User: The target is an HTH arsR-type domain-containing protein from Devosiaceae.

Target sequence: MSTALIDHGQLTDIAEIFRLLGDPGRLRIMLCCLEEAKPVGRIAEELSLPQPSVSRHLRLLRGSRLMARERKGKQVFYRVAEDNVRSILLNAVAHLADGPRP

Starting nanobody, numbered sequentially: EVQLVESGGGLVQAGGSLRLSCAASGFTFSSGLVTWYRQAPGKEREWVAAILDYDDTFYADSVKGRFTISRDNSKNTVYLQMNSLKPEDTAVYYCNVDIIVSPTDTEEYWGQGTQVTVSS

Co-folded model of the target and the binder:
Amino acid sequence: MSTALIDHGQLTDIAEIFRLLGDPGRLRIMLCCLEEAKPVGRIAEELSLPQPSVSRHLRLLRGSRLMARERKGKQVFYRVAEDNVRSILLNAVAHLADGPRP
Amino acid sequence: EVQLVESGGGLVQAGGSLRLSCAASGFTFSSGLVTWYRQAPGKEREWVAAILDYDDTFYADSVKGRFTISRDNSKNTVYLQMNSLKPEDTAVYYCNVDIIVSPTDTEEYWGQGTQVTVSS
């Protein structure tokens, strides 16, 4: 889809995605799950955050389909929802690695 | 207007049990993240137990195996069953709900708290 064909409602949706990605706490959660799906307790431990705090972010990220919830037996896992979202995150990280050079 | 009212606190001997209730008006608990917090005198407020959509539950290590959080959607109420109580469980217990209000935002609401005192 070209930029010329994006209507106002689609622009609003895109802006909401970037507002969600613009929170460092949510970025940490998504990057933490980039290589594998993880349960809330594991994410909280790795990030040194309380589980309810992680859960608040995951509810927003799931609602906007940036992350997906998967039940495996008695455990629930969260993963980055799709390859396009992964690519946005990986490209942003790659850009910072190429940062300004003297 | 969202309101949360805690009840069920009181004085109990160590080893005893209490059941706390958090009743909500202005929204339904099935659509929120509900967390019990507690605050002892001179200490920071800490989370104790939480319940999400689909009744996924989480517990702090200090209460695992002793406390159980549950939801009764017919009464729009969340419960905290507290068993094997210890003096260190003495605190004001607060009900907290986090509600999604837009694709990018949540709102947080707190109850007024209920005192739990566990004597040795």

All structures and binding effects here are model predictions, and experiments might show something different. What does P103L do to the nanobody?

Reply: It is predicted to bind far worse. P103, in CDR3, rests against target E16. Leucine keeps that contact and also reaches L20 and S64, so the contacts don't explain the drop. Losing proline's restraint on the loop may be the cost.

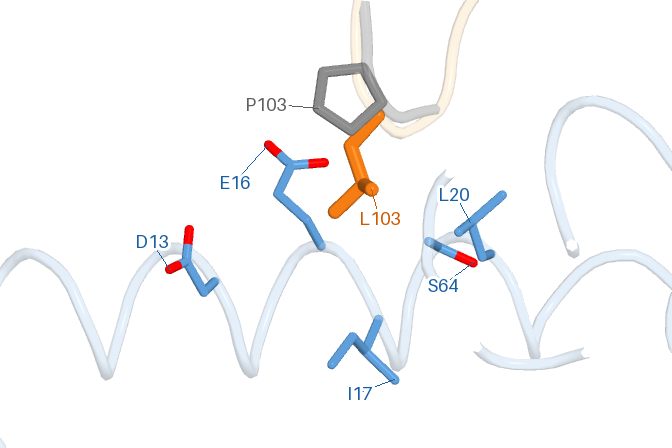
Close-up of P103L near target E16, L20 and S64, with the old side chain gray, the new one orange and target residues blue. Only one of the repeated predictions is pictured each time, with dashes for its possible hydrogen bonds; the text counts only contacts that most of the models share.

User: What about L33Y/T35R?

Reply: The pair is computed to be highly unfavorable. In CDR1, L33 lies against target S55, R56 and R59, while T35 meets P52. The variant cannot be placed reliably. Both replacements are larger and might crowd this helix, but their effects can't be separated here.

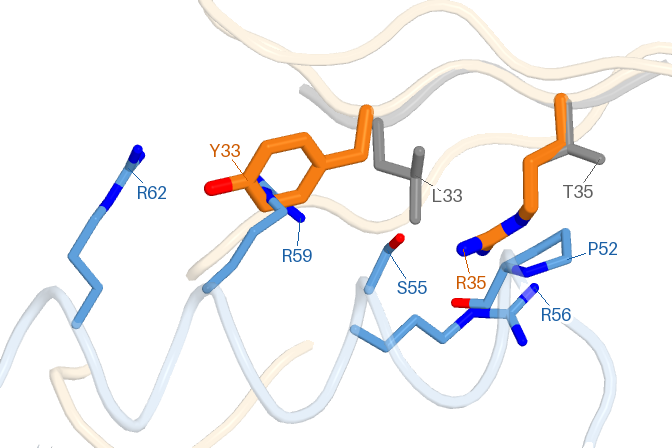
L33Y/T35R laid onto the parent's pose, beside target P52, S55, R56 and R59.

User: And I100N/T104W in CDR3?

Reply: This variant scores below the parent sequence. I100 packs against target R59 and L60, whereas asparagine hydrogen-bonds to R59 and leaves L60. T104 touches target E16, R19 and L20, and tryptophan spreads further, to D13, I17 and S64. Elsewhere, binder W47 loses target Q51. The new contacts may not make up for the lost packing.

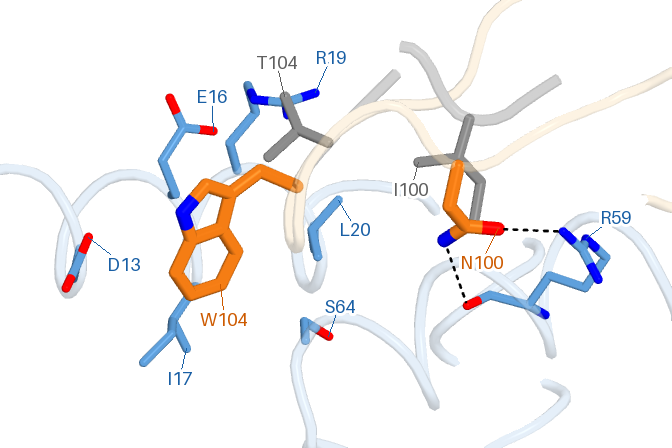
I100N/T104W with target E16, R19, L20 and R59.

User: How does D98Q fare?

Reply: It is predicted to weaken binding sharply. D98 in CDR3 forms salt bridges with target R56 and R59, and its backbone hydrogen-bonds to R59. With glutamine, no dependable pose emerges. An amide can hydrogen-bond but cannot offset the arginines' charge, which suggests the acid matters.

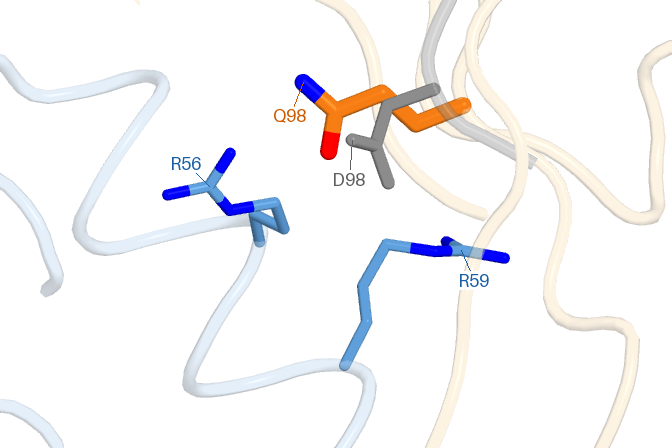
D98Q next to target R56 and R59.

User: What happens with L33Y/D105R?

Reply: It is a much poorer predicted binder. Besides replacing the leucine on the target's S55, R56 and R59, it reverses the charge of CDR3's D105, which only grazes target L60. The binding geometry becomes uncertain, and either change could be responsible.

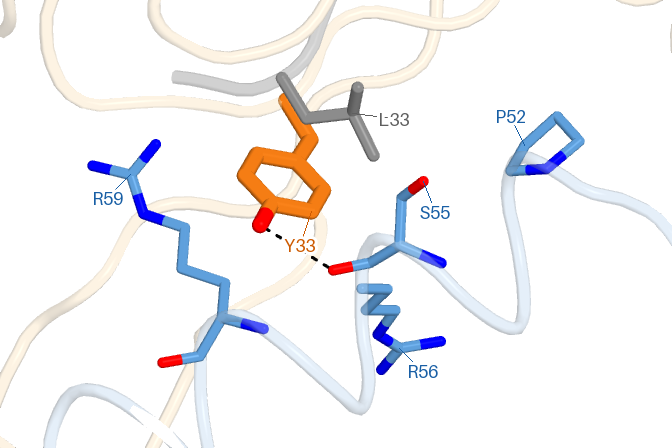
L33Y, from L33Y/D105R, near target S55, R56 and R59.

User: What about D53Y in CDR2?

Reply: It scores far below the parent sequence. D53 makes a salt bridge with target R62, and the tyrosine variant has no well-defined placement. Exchanging a small acid for a bulky neutral ring probably sacrifices a useful charge pair.

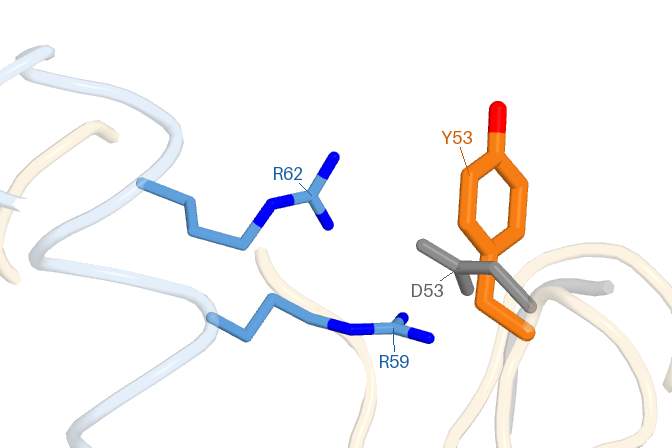
D53Y beside target R59 and R62.

User: And Y54D/P103R?

Reply: This pair is predicted to bind better and becomes the parent sequence. In CDR2, Y54 leans on target R69; aspartate keeps that contact and adds a salt bridge, although binder D56 loses its bridges to R69 and R71. Where P103 only touched target E16, arginine forms salt bridges with D13 and E16, plus a backbone hydrogen bond to S64. Each new charge meets its opposite, a plausible reason for the gain, though neither change can be credited alone.

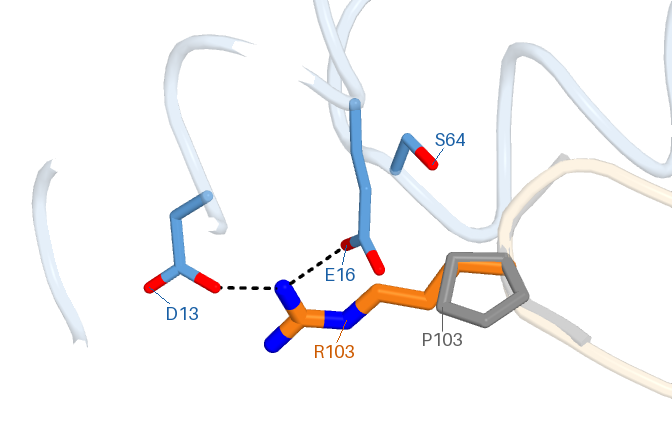
P103R, from Y54D/P103R, with target D13, E16 and S64.

User: What does L33Y/T104Y do on that background?

Reply: It is computed to be strongly unfavorable. The parent's L33 sits on the target helix bearing R56, and T104 fits against target E16, R19 and L20. With tyrosine at both, the complex is poorly defined. Either ring might be too large for its site.

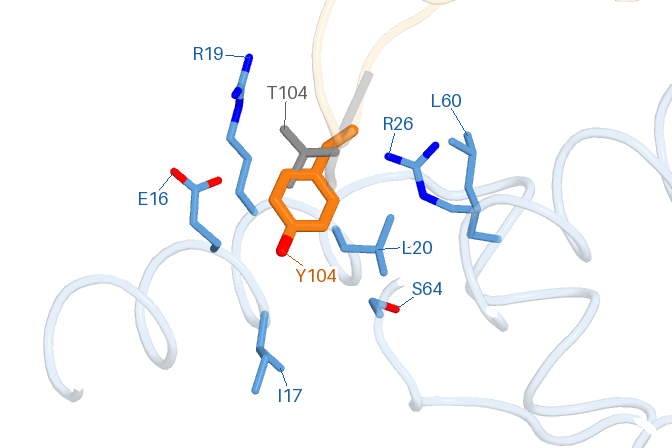
T104Y, from L33Y/T104Y, among target E16, R19 and L20.

User: How about I100D/R103S?

Reply: The variant is predicted to bind much worse. I100 covers target R59 and L60, and R103 pairs with target D13 and E16. No trustworthy pose remains, but aspartate would put a charge beside a hydrophobic leucine, and serine cannot form salt bridges. Both could contribute.

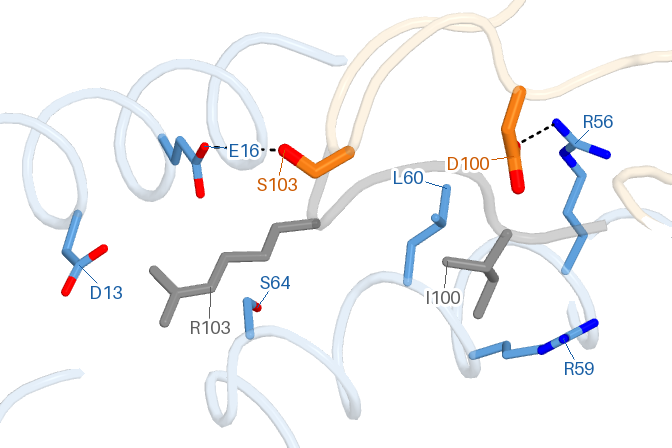
I100D/R103S with target D13, E16, R59 and L60.

User: What about L33V?

Reply: It scores well below the parent sequence, by a large margin. Valine is hydrophobic like leucine, yet the variant finds no reliable position. Being shorter and branched nearer the backbone, it may fail to fill the space against target S55, R56 and R59.

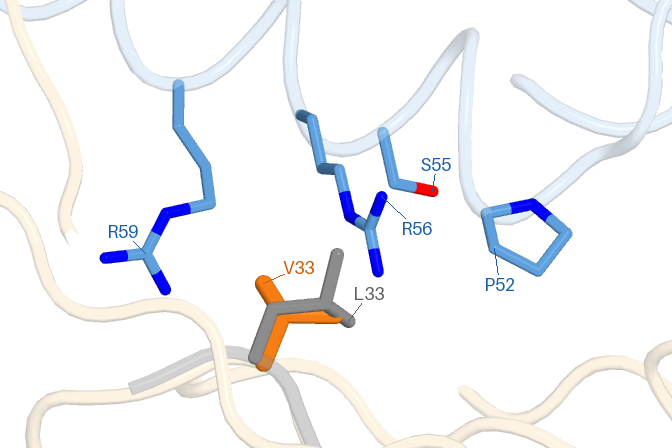
L33V facing target S55, R56 and R59.

User: And L33Y by itself?

Reply: It is predicted to weaken binding greatly. Leucine's fit against target S55, R56 and R59 gives way to an uncertain pose. Tyrosine alone is thus enough for a large loss, so the earlier pairs containing it say little about T35R, D105R or T104Y. With the valine result, this suggests a site selective for shape.

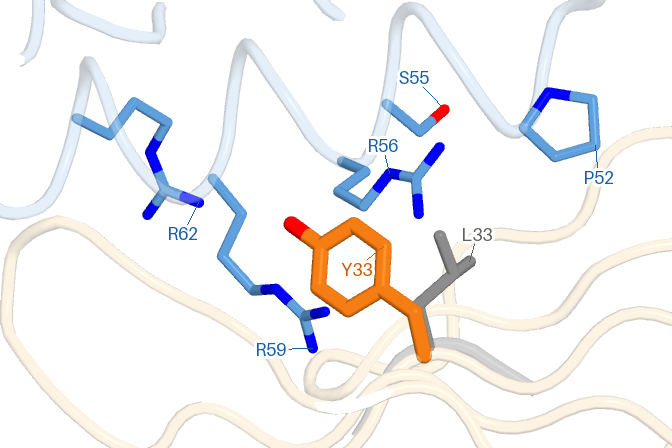
L33Y against target S55, R56 and R59.

User: What comes of G32D/D53R?

Reply: It is a far poorer predicted binder. G32 in CDR1 just brushes target R59, while D53 pairs with target R62. The variant's placement is unresolved. Arginine at 53 would face a like charge, and aspartate at 32 might restrict a backbone that needs glycine's freedom.

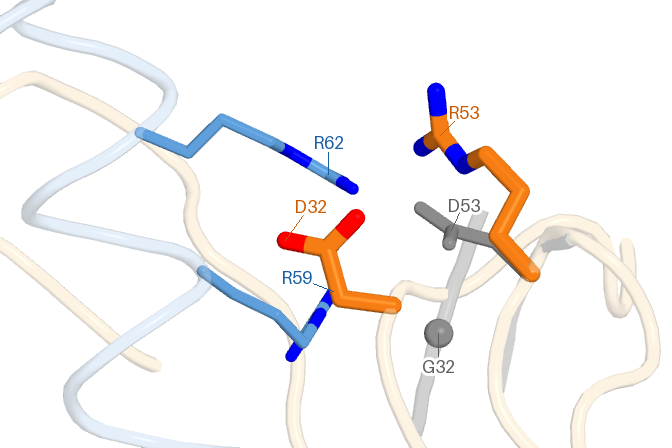
G32D/D53R overlaid on the parent's pose, near target R59 and R62.

User: And R103F/D105I?

Reply: These changes are computed to be very unfavorable. In this parent, R103 bridges to target D13 and E16, and D105 to target R19. The pose is too uncertain to read new contacts from, but hydrophobic replacements would leave those target charges without their CDR3 partners.

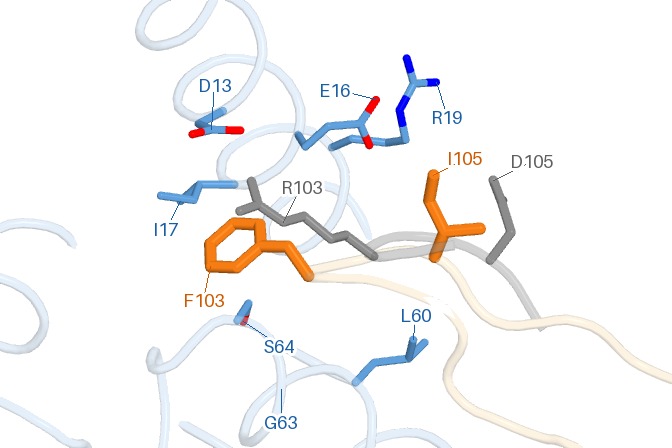
R103F/D105I with target D13, E16 and R19.

User: What does D53Y/D54T do?

Reply: It is predicted to bind worse. The two aspartates bridge to target R62 and R69, respectively, and neither replacement keeps a stable contact. The nanobody shifts: its L33 leaves target R59 for P52 and S53, its S31 loses R59, and its T35 loses P52. The acids appear to help hold the orientation. The contacts don't explain why the drop is milder than for D53Y on the starting sequence.

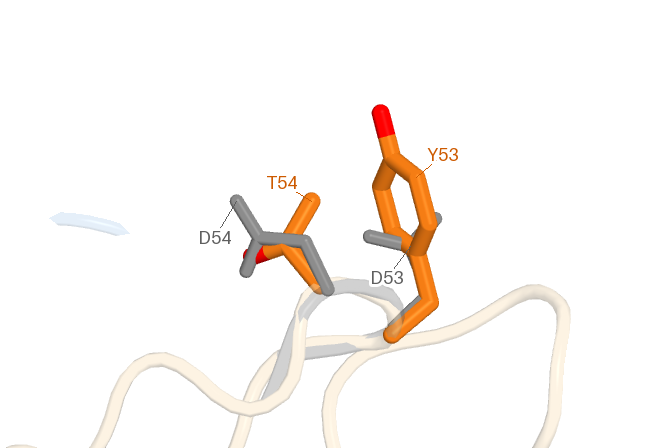
D53Y/D54T with the old binder laid onto the new pose, and no target residue near enough to draw.

User: How does L33P compare?

Reply: It scores far below the parent sequence, and no convincing complex forms in the prediction. Proline lacks leucine's reach toward target S55, R56 and R59 and may also distort the backbone. Like valine and tyrosine, it seems unable to reproduce leucine's fit.

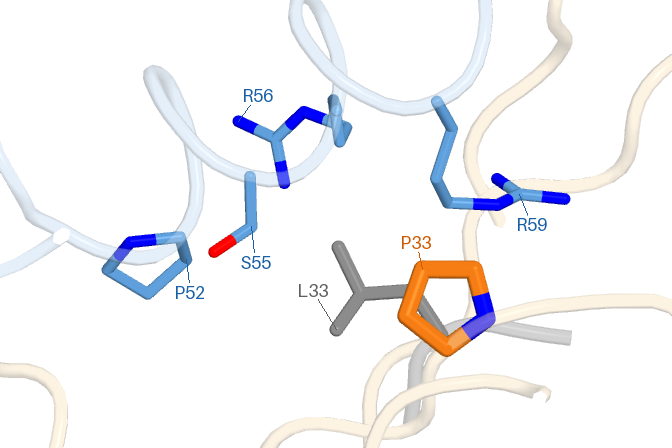
L33P near target S55, R56 and R59.

User: What about I100Y?

Reply: It is predicted to weaken binding substantially. Isoleucine nestles against target R59 and L60, whereas tyrosine leaves the pose in doubt. The spot probably suits a compact aliphatic side chain better than a long ring with a polar tip.

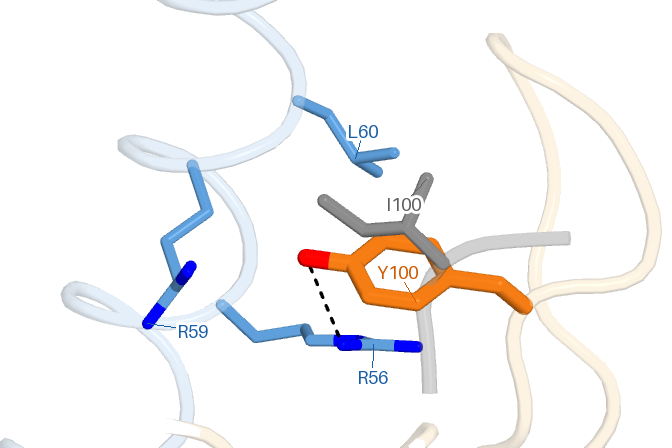
I100Y beside target R56, R59 and L60.

User: And D56G/I100L?

Reply: This is a poorer predicted binder. In this parent, CDR2's D56 only skims target V76, and glycine makes no lasting contact. Leucine at 100 retains isoleucine's contacts with target R59 and L60, but binder L52 loses R59. A looser CDR2 or subtly different packing could explain the decline.

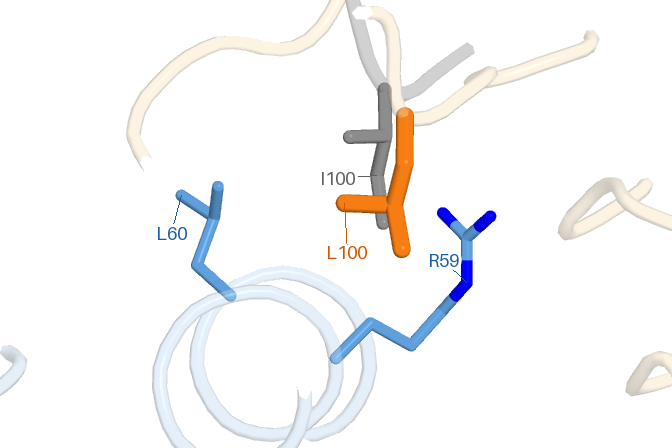
I100L, from D56G/I100L, against target R59 and L60.

User: What does L52D do?

Reply: It is predicted to strengthen binding and is carried forward. L52 in CDR2 packs against target R59, while aspartate only lightly touches S55 and Y78. Its neighbors gain contacts: binder A50 meets target P52, D53 bridges to R59, and D54 bridges to R62. Binder R103 loses its backbone hydrogen bond to S64. The benefit seems indirect, perhaps because a smaller, acidic residue lets CDR2 settle against the arginines.

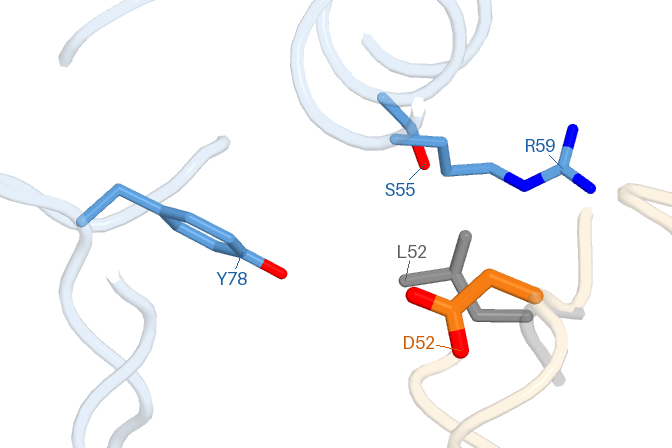
L52D with target S55, R59 and Y78.

User: Which design comes out best overall?

Reply: The one carrying L52D/Y54D/P103R. It is predicted to bind far better than the starting nanobody, with a confidently modelled interface.

Final sequence: EVQLVESGGGLVQAGGSLRLSCAASGFTFSSGLVTWYRQAPGKEREWVAAIDDDDDTFYADSVKGRFTISRDNSKNTVYLQMNSLKPEDTAVYYCNVDIIVSRTDTEEYWGQGTQVTVSS

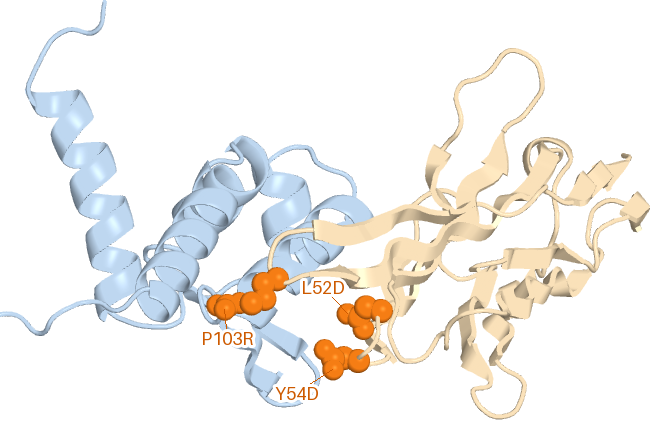
The whole final complex, with the target pale blue, the binder pale orange and the changed side chains as orange spheres.

User: So what does this target want from a binder?

Reply: The predictions favor matched charges around closely fitted packing. The target's arginines call for acids: in the final design, binder D53 and D98 pair with R59, D54 with R62 and R69, and D56 with R69 and R71. Aspartate is also favored at binder position 52, despite little direct contact. The target's acidic D13 and E16 are met by R103, although its benefit is seen only together with Y54D.

For packing, the predictions favor binder L33 against target S55, R56 and R59, and I100 against R59 and L60. Binder T35, W47, A50 and F58 cover the patch around target V40, Q51 and P52, and T104 sits by E16, R19 and L20, though no single change probes these positions.

The changes to avoid are neutralizing D53 or D98, replacing L33 with tyrosine, valine or proline, and putting tyrosine at 100 or leucine at 103. Extra contacts alone do not ensure better predicted binding; the right shape and a complementary charge appear to matter more.